# Side-chain swaps in a nanobody against a DUF86 protein

The target is a DUF86 domain-containing protein from Bacteroidales.

Target sequence: MREKVRDKGRLEHILEQLQNVESFLSGKTLADLQADKILQYAVIKSIEIIGEAAYMLSNEFRTQHSEVEWDGIIRMRHVLVHGYYQISVPLVWSIIEEDLPSFKEQIVKLLEITNTSRQTF

Starting nanobody, numbered sequentially rather than by an antibody scheme: QWQLVESGGGLVQAGGSLRLSCTASGFPVREYLMGWYRQTAGNEREWVAFIFGPRATAYADSVKGRFTISRDNAKNTVYLQMNSLKPEDTAVYYCAALLDEDGDADWYWGQGTPVTVSS

Every structure here is predicted, and each effect comes from comparing computed interfaces, not from measurement.

## Mutant 1: A56S

With A56S in place, the binder is predicted to underperform the starting design, which remains the current lead. The binder's A56, in CDR2, rests against target S94 and I95. Serine keeps those contacts, hydrogen bonds to the backbone of both residues, and also bonds to target D99. The contacts do not explain the loss, though stripping water from a hydroxyl may cost more than these bonds repay in this setting.

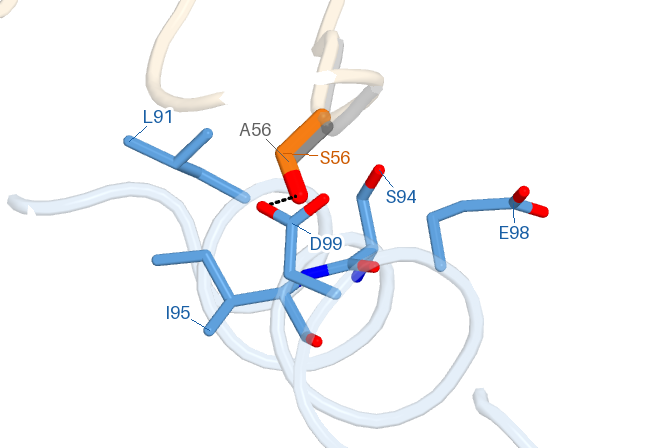
A56S near target S94, I95 and D99, with the old side chain gray, the new one orange and target residues blue. Here and below, any dashes link polar atoms that lie close in one sampled model; the text goes by what most predictions agree on, which may be fewer bonds.

## Mutant 2: Y32W, A58L, D100W

Built from the current lead, this mutant is by far the weaker binder in the prediction. In the lead, binder Y32 hydrogen bonds to target R75, binder D100 forms a salt bridge with the same arginine, and binder A58 sits against target P90 and L91. The mutant cannot be placed reliably on the target. Lost polar partners for R75 and added bulk are both plausible causes.

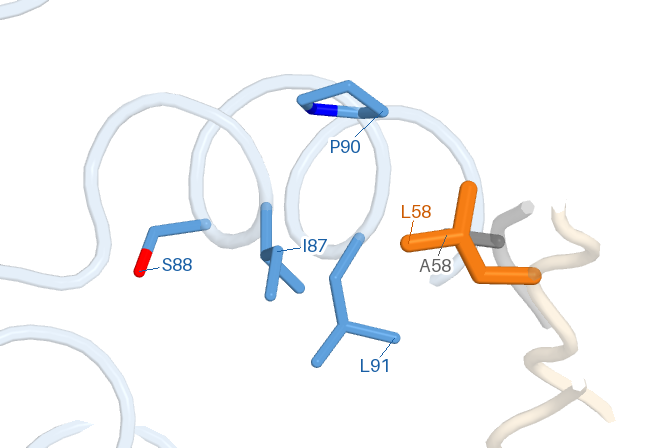
A58L beside target I87, S88, P90 and L91.

## Mutant 3: E31R, A56K, T57N, A58I

The computed binding outlook for these swaps is strongly negative. Binder E31, in CDR1, pairs with target R75 while lying near the like-charged target D71, so arginine would reverse both relationships. Lysine and isoleucine replace small alanines facing the target helix from P90 to I95, which could cause crowding. No dependable complex emerges, and no single swap can be blamed.

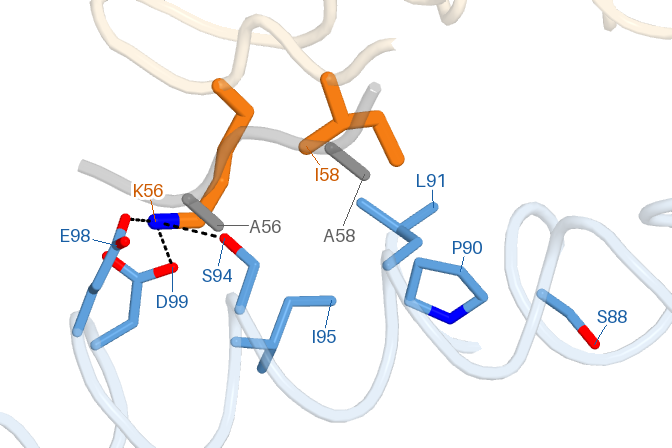
A56K and A58I along target P90, L91, S94 and I95.

## Mutant 4: P54Q

Compared with the current lead, the binder carrying P54Q shows a predicted gain in affinity and becomes the new lead. Proline at this CDR2 position simply leans on target D99, whereas glutamine hydrogen bonds to it through the binder's backbone. Proline has no backbone NH to donate, so removing it may matter more than adding glutamine's side chain. Next door, binder R55 gains a salt bridge with target E98 and loses its hydrogen bond to target S102.

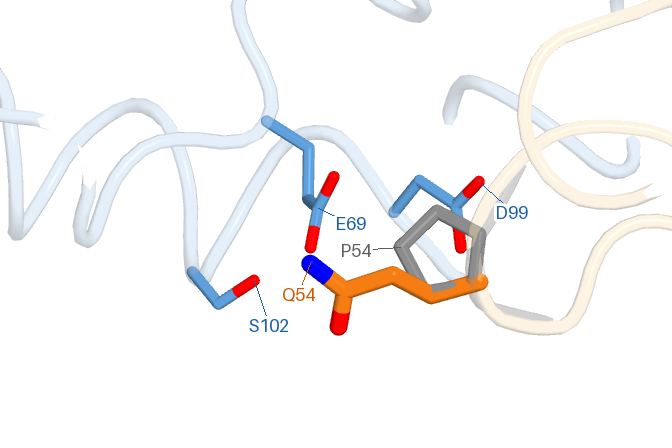
P54Q with target E69, D99 and S102.

## Mutant 5: E31H, F50W, A56Y, A105I

Judged against the current lead, this mutant's modelled hold on the target is far looser. Before the swaps, binder F50 lies against target S88 and L91, binder A56 meets target S94 and I95, and binder A105 only grazes target H78. All three grow larger, while binder E31 gives up the charge that pairs with target R75. Overfilling is a reasonable guess, but the new arrangement is too uncertain to check.

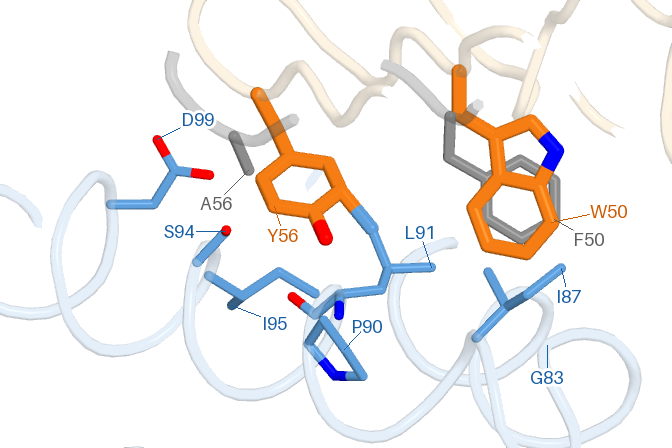
A56Y and F50W among target I87, P90, L91, S94 and I95.

## Mutant 6: E31S, F52Y, Q54R, T57R

Modelling suggests that the binder roughly retains its affinity after these swaps, so the lead is unchanged. Binder Y52 keeps most of phenylalanine's contacts and adds hydrogen bonds to the backbone of target G72 and M76. Binder S31 loses the salt bridge to target R75 but also escapes repulsion from target D71. The new arginines preserve the bonds to target D99 and S94, which come from the binder's backbone. Gains and losses may cancel, or each may be small.

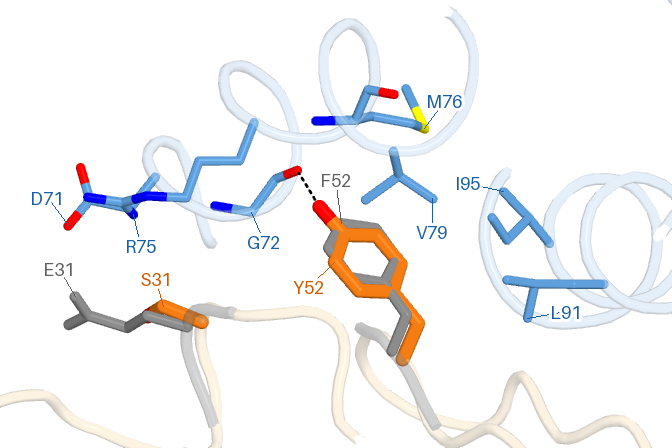
F52Y and E31S near target D71, G72, R75 and M76.

## Mutant 7: F52V, R55H, D100E

With these swaps in place, the binder is expected to fall far short of the current lead. Binder V52 touches target M76, L91 and I95 but no longer reaches G72, R75 or V79. Binder H55 loses the salt bridge to target E98, and binder E100 hydrogen bonds to target H78 instead of pairing with R75. Thinner packing and lost charge pairs probably share the blame. Notice that conserving a charge, as D100E does, need not conserve its salt bridge.

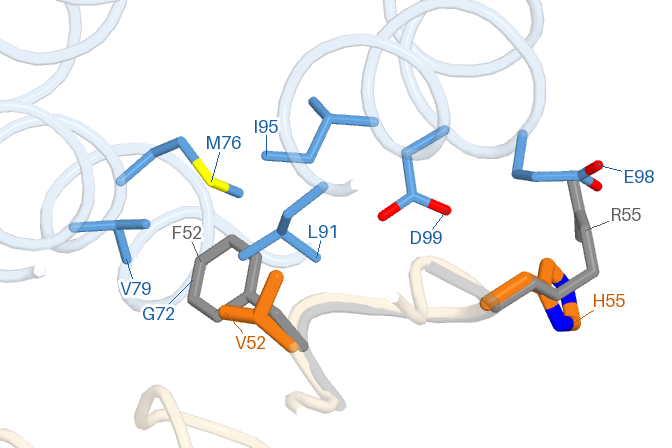
F52V and R55H with target M76, V79, I95, E98 and D99.

## Mutant 8: A56S

Built this time on the lead containing Q54, the A56S mutant is predicted to be the weaker binder and is set aside. Serine again adds hydrogen bonds to target D99 and the backbone of target S94 and I95, while binder F50 shifts from target S88 to I87. Extra hydrogen bonds alone do not guarantee a better interface.

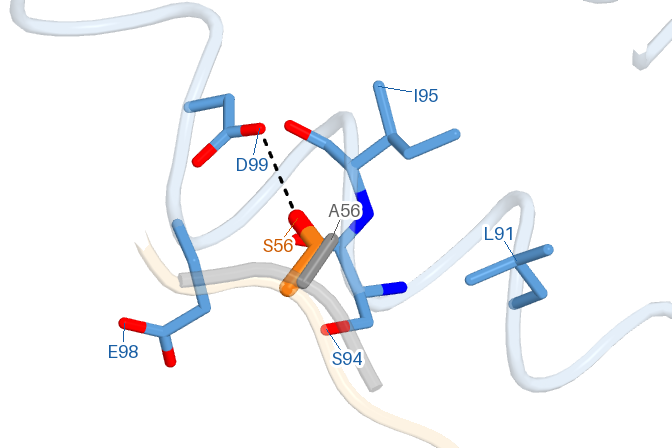
A56S beside target L91, S94, I95 and D99.

## Mutant 9: F52Y, G53Y, A56S

The predicted binding outlook for this trio is positive, and all three swaps enter the current lead. Binder G53 only brushes target D99, but tyrosine spreads across target E69, G72, I73, M76 and D99 and hydrogen bonds to the E69 backbone. Binder Y52 bonds to the backbone of target G72, and binder S56 to target I95 and D99. Some contacts lapse, including the backbone bond from binder Q54 to D99.

Filling unused space at position 53 is an attractive explanation, although this mutant does not isolate it. A56S, unfavorable alone, may suit the altered loop or may be a cost that its neighbors outweigh.

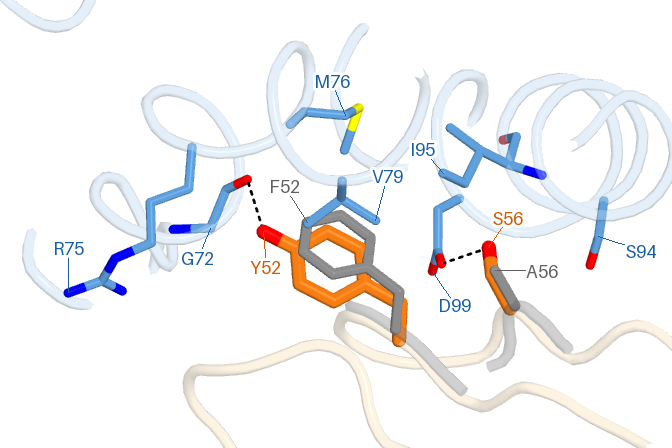
F52Y and A56S with target G72, M76, S94, I95 and D99.

## Mutant 10: P28S, T57K, L99I, A105V

Against the current lead, this mutant's computed hold is firmer, and it takes over with all four swaps. In CDR3, binder V105 settles against target H78, where alanine made no lasting contact. Binder K57 keeps the backbone bond to target S94, and binder positions 28 and 99 have no persistent target contact before or after. Binder R55 also gains packing against target E98. The added packing may explain the gain, but the swaps cannot be credited separately.

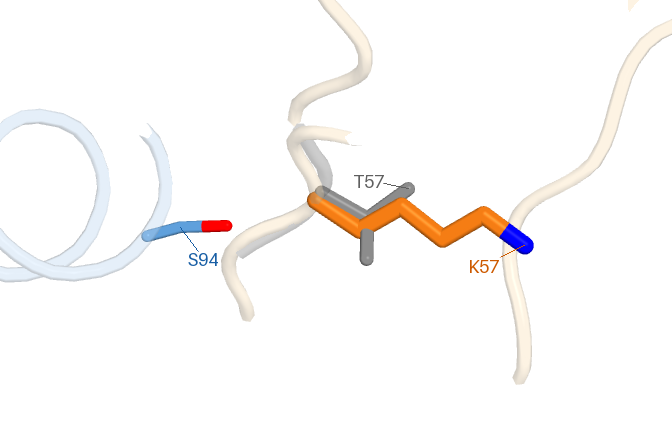
T57K next to target S94.

## Mutant 11: R30K, L33W, R55S

Modelling suggests that the binder loses much of its affinity upon these swaps, with no trustworthy bound arrangement. In the lead, binder R30 and R55 form salt bridges with target E69 and D99 respectively, and binder L33 nestles against target V79 and L91. Lysine keeps its predecessor's charge, but serine cannot, and tryptophan may be too large for leucine's place.

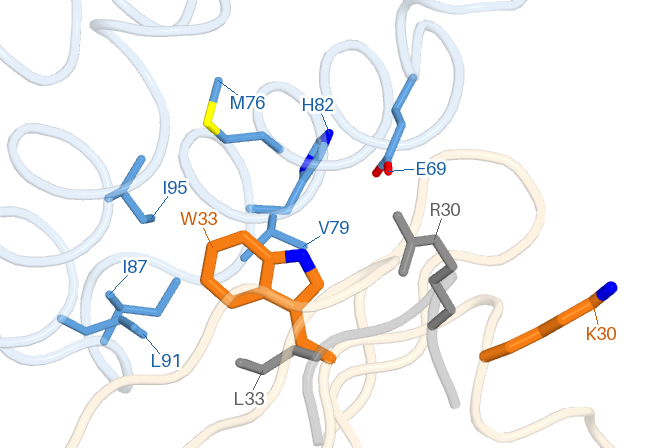
L33W and R30K with target E69, V79 and L91.

## Mutant 12: Y52F, S56P, L98F

Carrying these swaps, the binder is predicted to trail the current lead by a wide margin. Y52F removes the hydroxyl suited to bonding with the backbone of target G72. S56P removes both a hydroxyl and a backbone NH where the binder meets target I95 and D99. L98F adds bulk at a position that only skims target H78, V79 and H82. The mutant's placement is unresolved, so these remain possible causes.

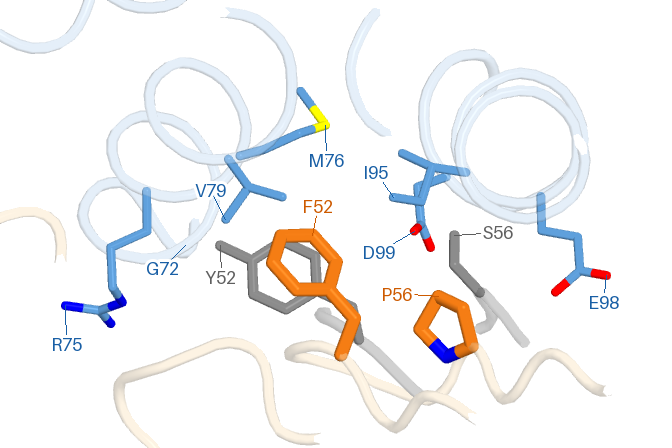
Y52F and S56P near target G72, M76, I95 and D99.

## Mutant 13: W107L

Made from the current lead, W107L is the weaker binder in the model and is not kept. The binder's W107, in CDR3, lies against target H82, whereas leucine finds no stable partner. Binder L98 picks up contact with H82, apparently without making up the difference. The reach and flat face of tryptophan probably suit this histidine better.

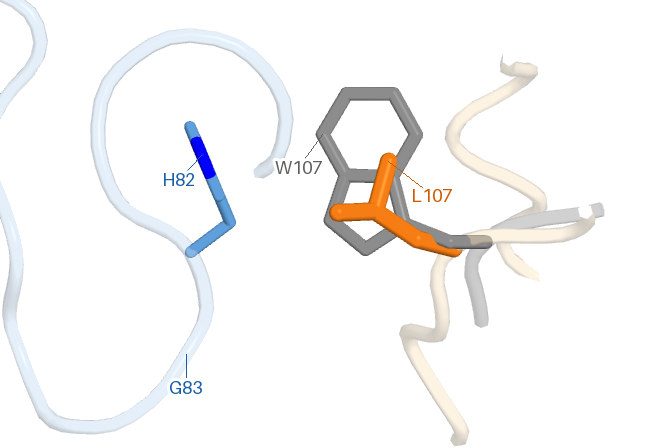
W107L beside target H82 and G83.

## Mutant 14: R30N, Y32H, Y53R, S56T

The modelled binding outlook here is strongly negative, and no convincing complex forms. R30N removes the charge paired with target E69, Y32H shrinks the ring lying on target R75, and Y53R replaces the ring covering target G72 and I73. S56T adds a methyl group at a closely bonded site. Any of these could contribute.

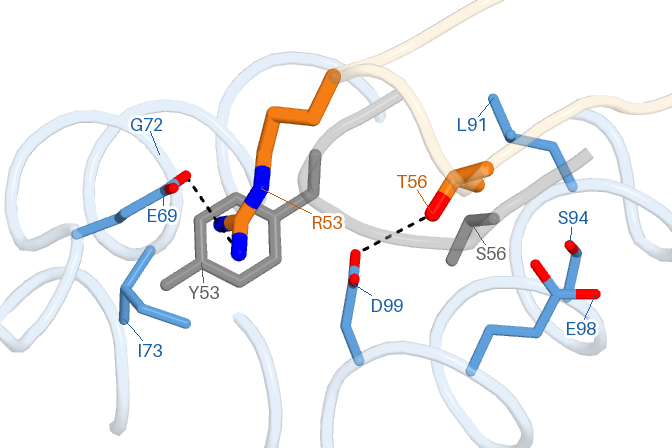
Y53R and S56T among target E69, G72, I73, S94 and D99.

## Mutant 15: L33F, R55S, L98V

Relative to the current lead, this mutant shows a large predicted loss of affinity. Its contacts cannot be read reliably, but the lead shows what is at stake: binder R55 engages target E98, D99 and S102, and serine lacks both its reach and its charge. As in mutant 11, R55S comes with a larger residue at binder position 33, so their effects remain entangled.

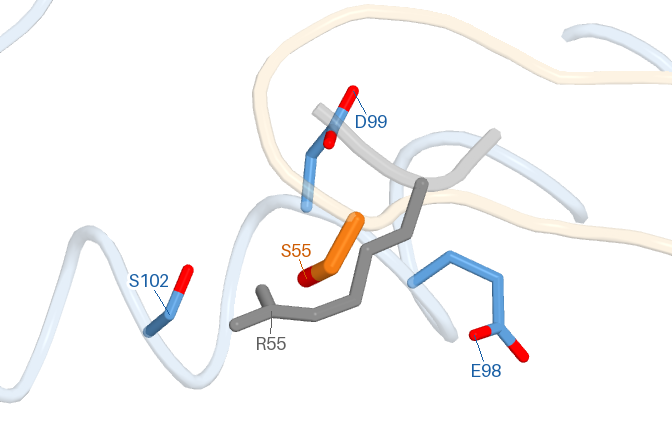
R55S with target E98, D99 and S102.

## Mutant 16: R30Q, L33M, S56I

Set against the current lead, this mutant's expected grip is far looser, and its position on the target is uncertain. Binder Q30 cannot form the salt bridge to target E69, and binder I56 puts a branched hydrocarbon where serine bonds to target D99. L33M keeps a hydrophobic residue facing target V79 and L91, though with a different shape. The lost polar contacts are plausible culprits.

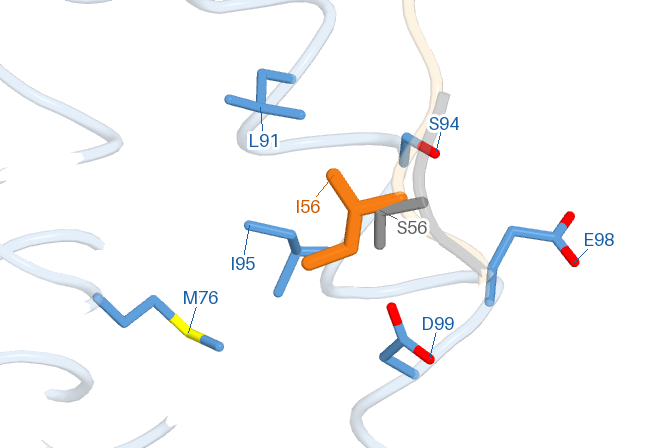
S56I, laid onto the earlier design's pose, near target S94, I95 and D99.

## Mutant 17: L33H

Modelling suggests that L33H alone costs the binder a great deal of affinity, so leucine stays. Histidine at this CDR1 position touches the same target residues, V79 and L91, so the contacts alone do not explain the drop. The likely reason is chemical: a polar ring sits against hydrocarbon side chains that cannot hydrogen bond to it.

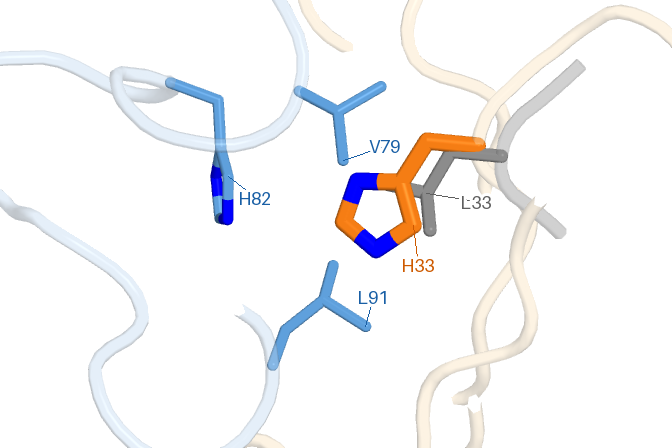
L33H beside target V79, H82 and L91.

## Mutant 18: Y53S

With Y53S in place, the binder is predicted to fall far below the current lead, which stands. Serine hydrogen bonds to target D99 but gives up tyrosine's contacts with target E69, G72 and I73. Binder R55 and S56 also lose their backbone bonds to D99, and binder W47 leaves target P90, although binder Y52 gains target I95. This single swap suggests that Y53 both covers target surface and steadies the surrounding loop.

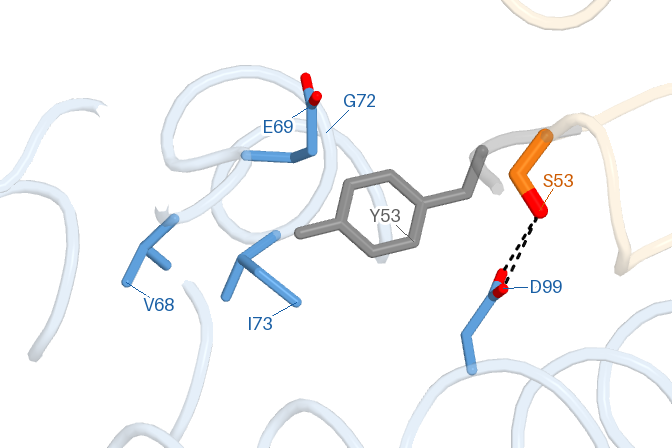
Y53S with target V68, E69, G72, I73 and D99.

## The resulting design

The best design is mutant 10, which carries P28S, F52Y, G53Y, P54Q, A56S, T57K, L99I and A105V. It is predicted to bind far better than the starting nanobody, with a confidently modelled interface.

Final sequence: QWQLVESGGGLVQAGGSLRLSCTASGFSVREYLMGWYRQTAGNEREWVAFIYYQRSKAYADSVKGRFTISRDNAKNTVYLQMNSLKPEDTAVYYCAALIDEDGDVDWYWGQGTPVTVSS

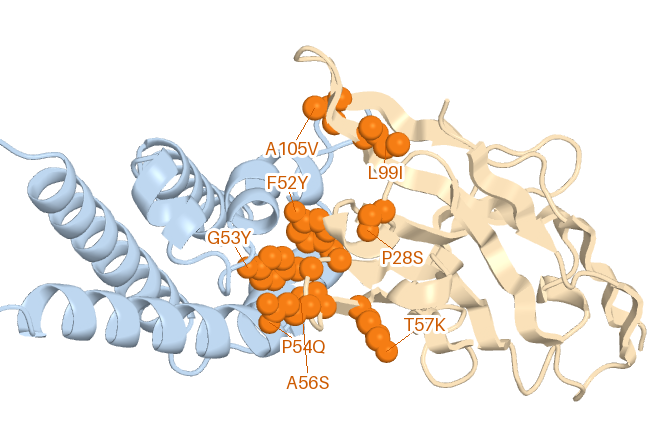
The whole final complex, with the target pale blue, the binder pale orange and side chains that differ from the start as orange spheres.

## What this target wants from a binder

The predictions favor an interface centered on the binder's CDR2: an aromatic ring at 52 against target G72, M76 and V79, tyrosine at 53 over target E69 and I73, and glutamine rather than proline at 54. Binder position 57 bonds through its backbone and appears tolerant. Positions 56 and 58 seem best kept small, with serine at 56 succeeding only alongside Y52 and Y53.

Around that core, the models favor leucine at binder position 33 against target V79 and L91, and tryptophan at 107 against target H82. Arginines at binder positions 30 and 55, facing target E69 and D99, and valine at 105, facing target H78, also look useful, although that evidence comes from combined swaps.

The predictions argue against shrinking the rings at binder positions 52, 53 and 107, placing a polar residue at 33, or adding bulk along the target helix from P90 to I95. They reward a new hydrogen bond only in some surroundings, so it is a poor trade for broad, well-matched packing.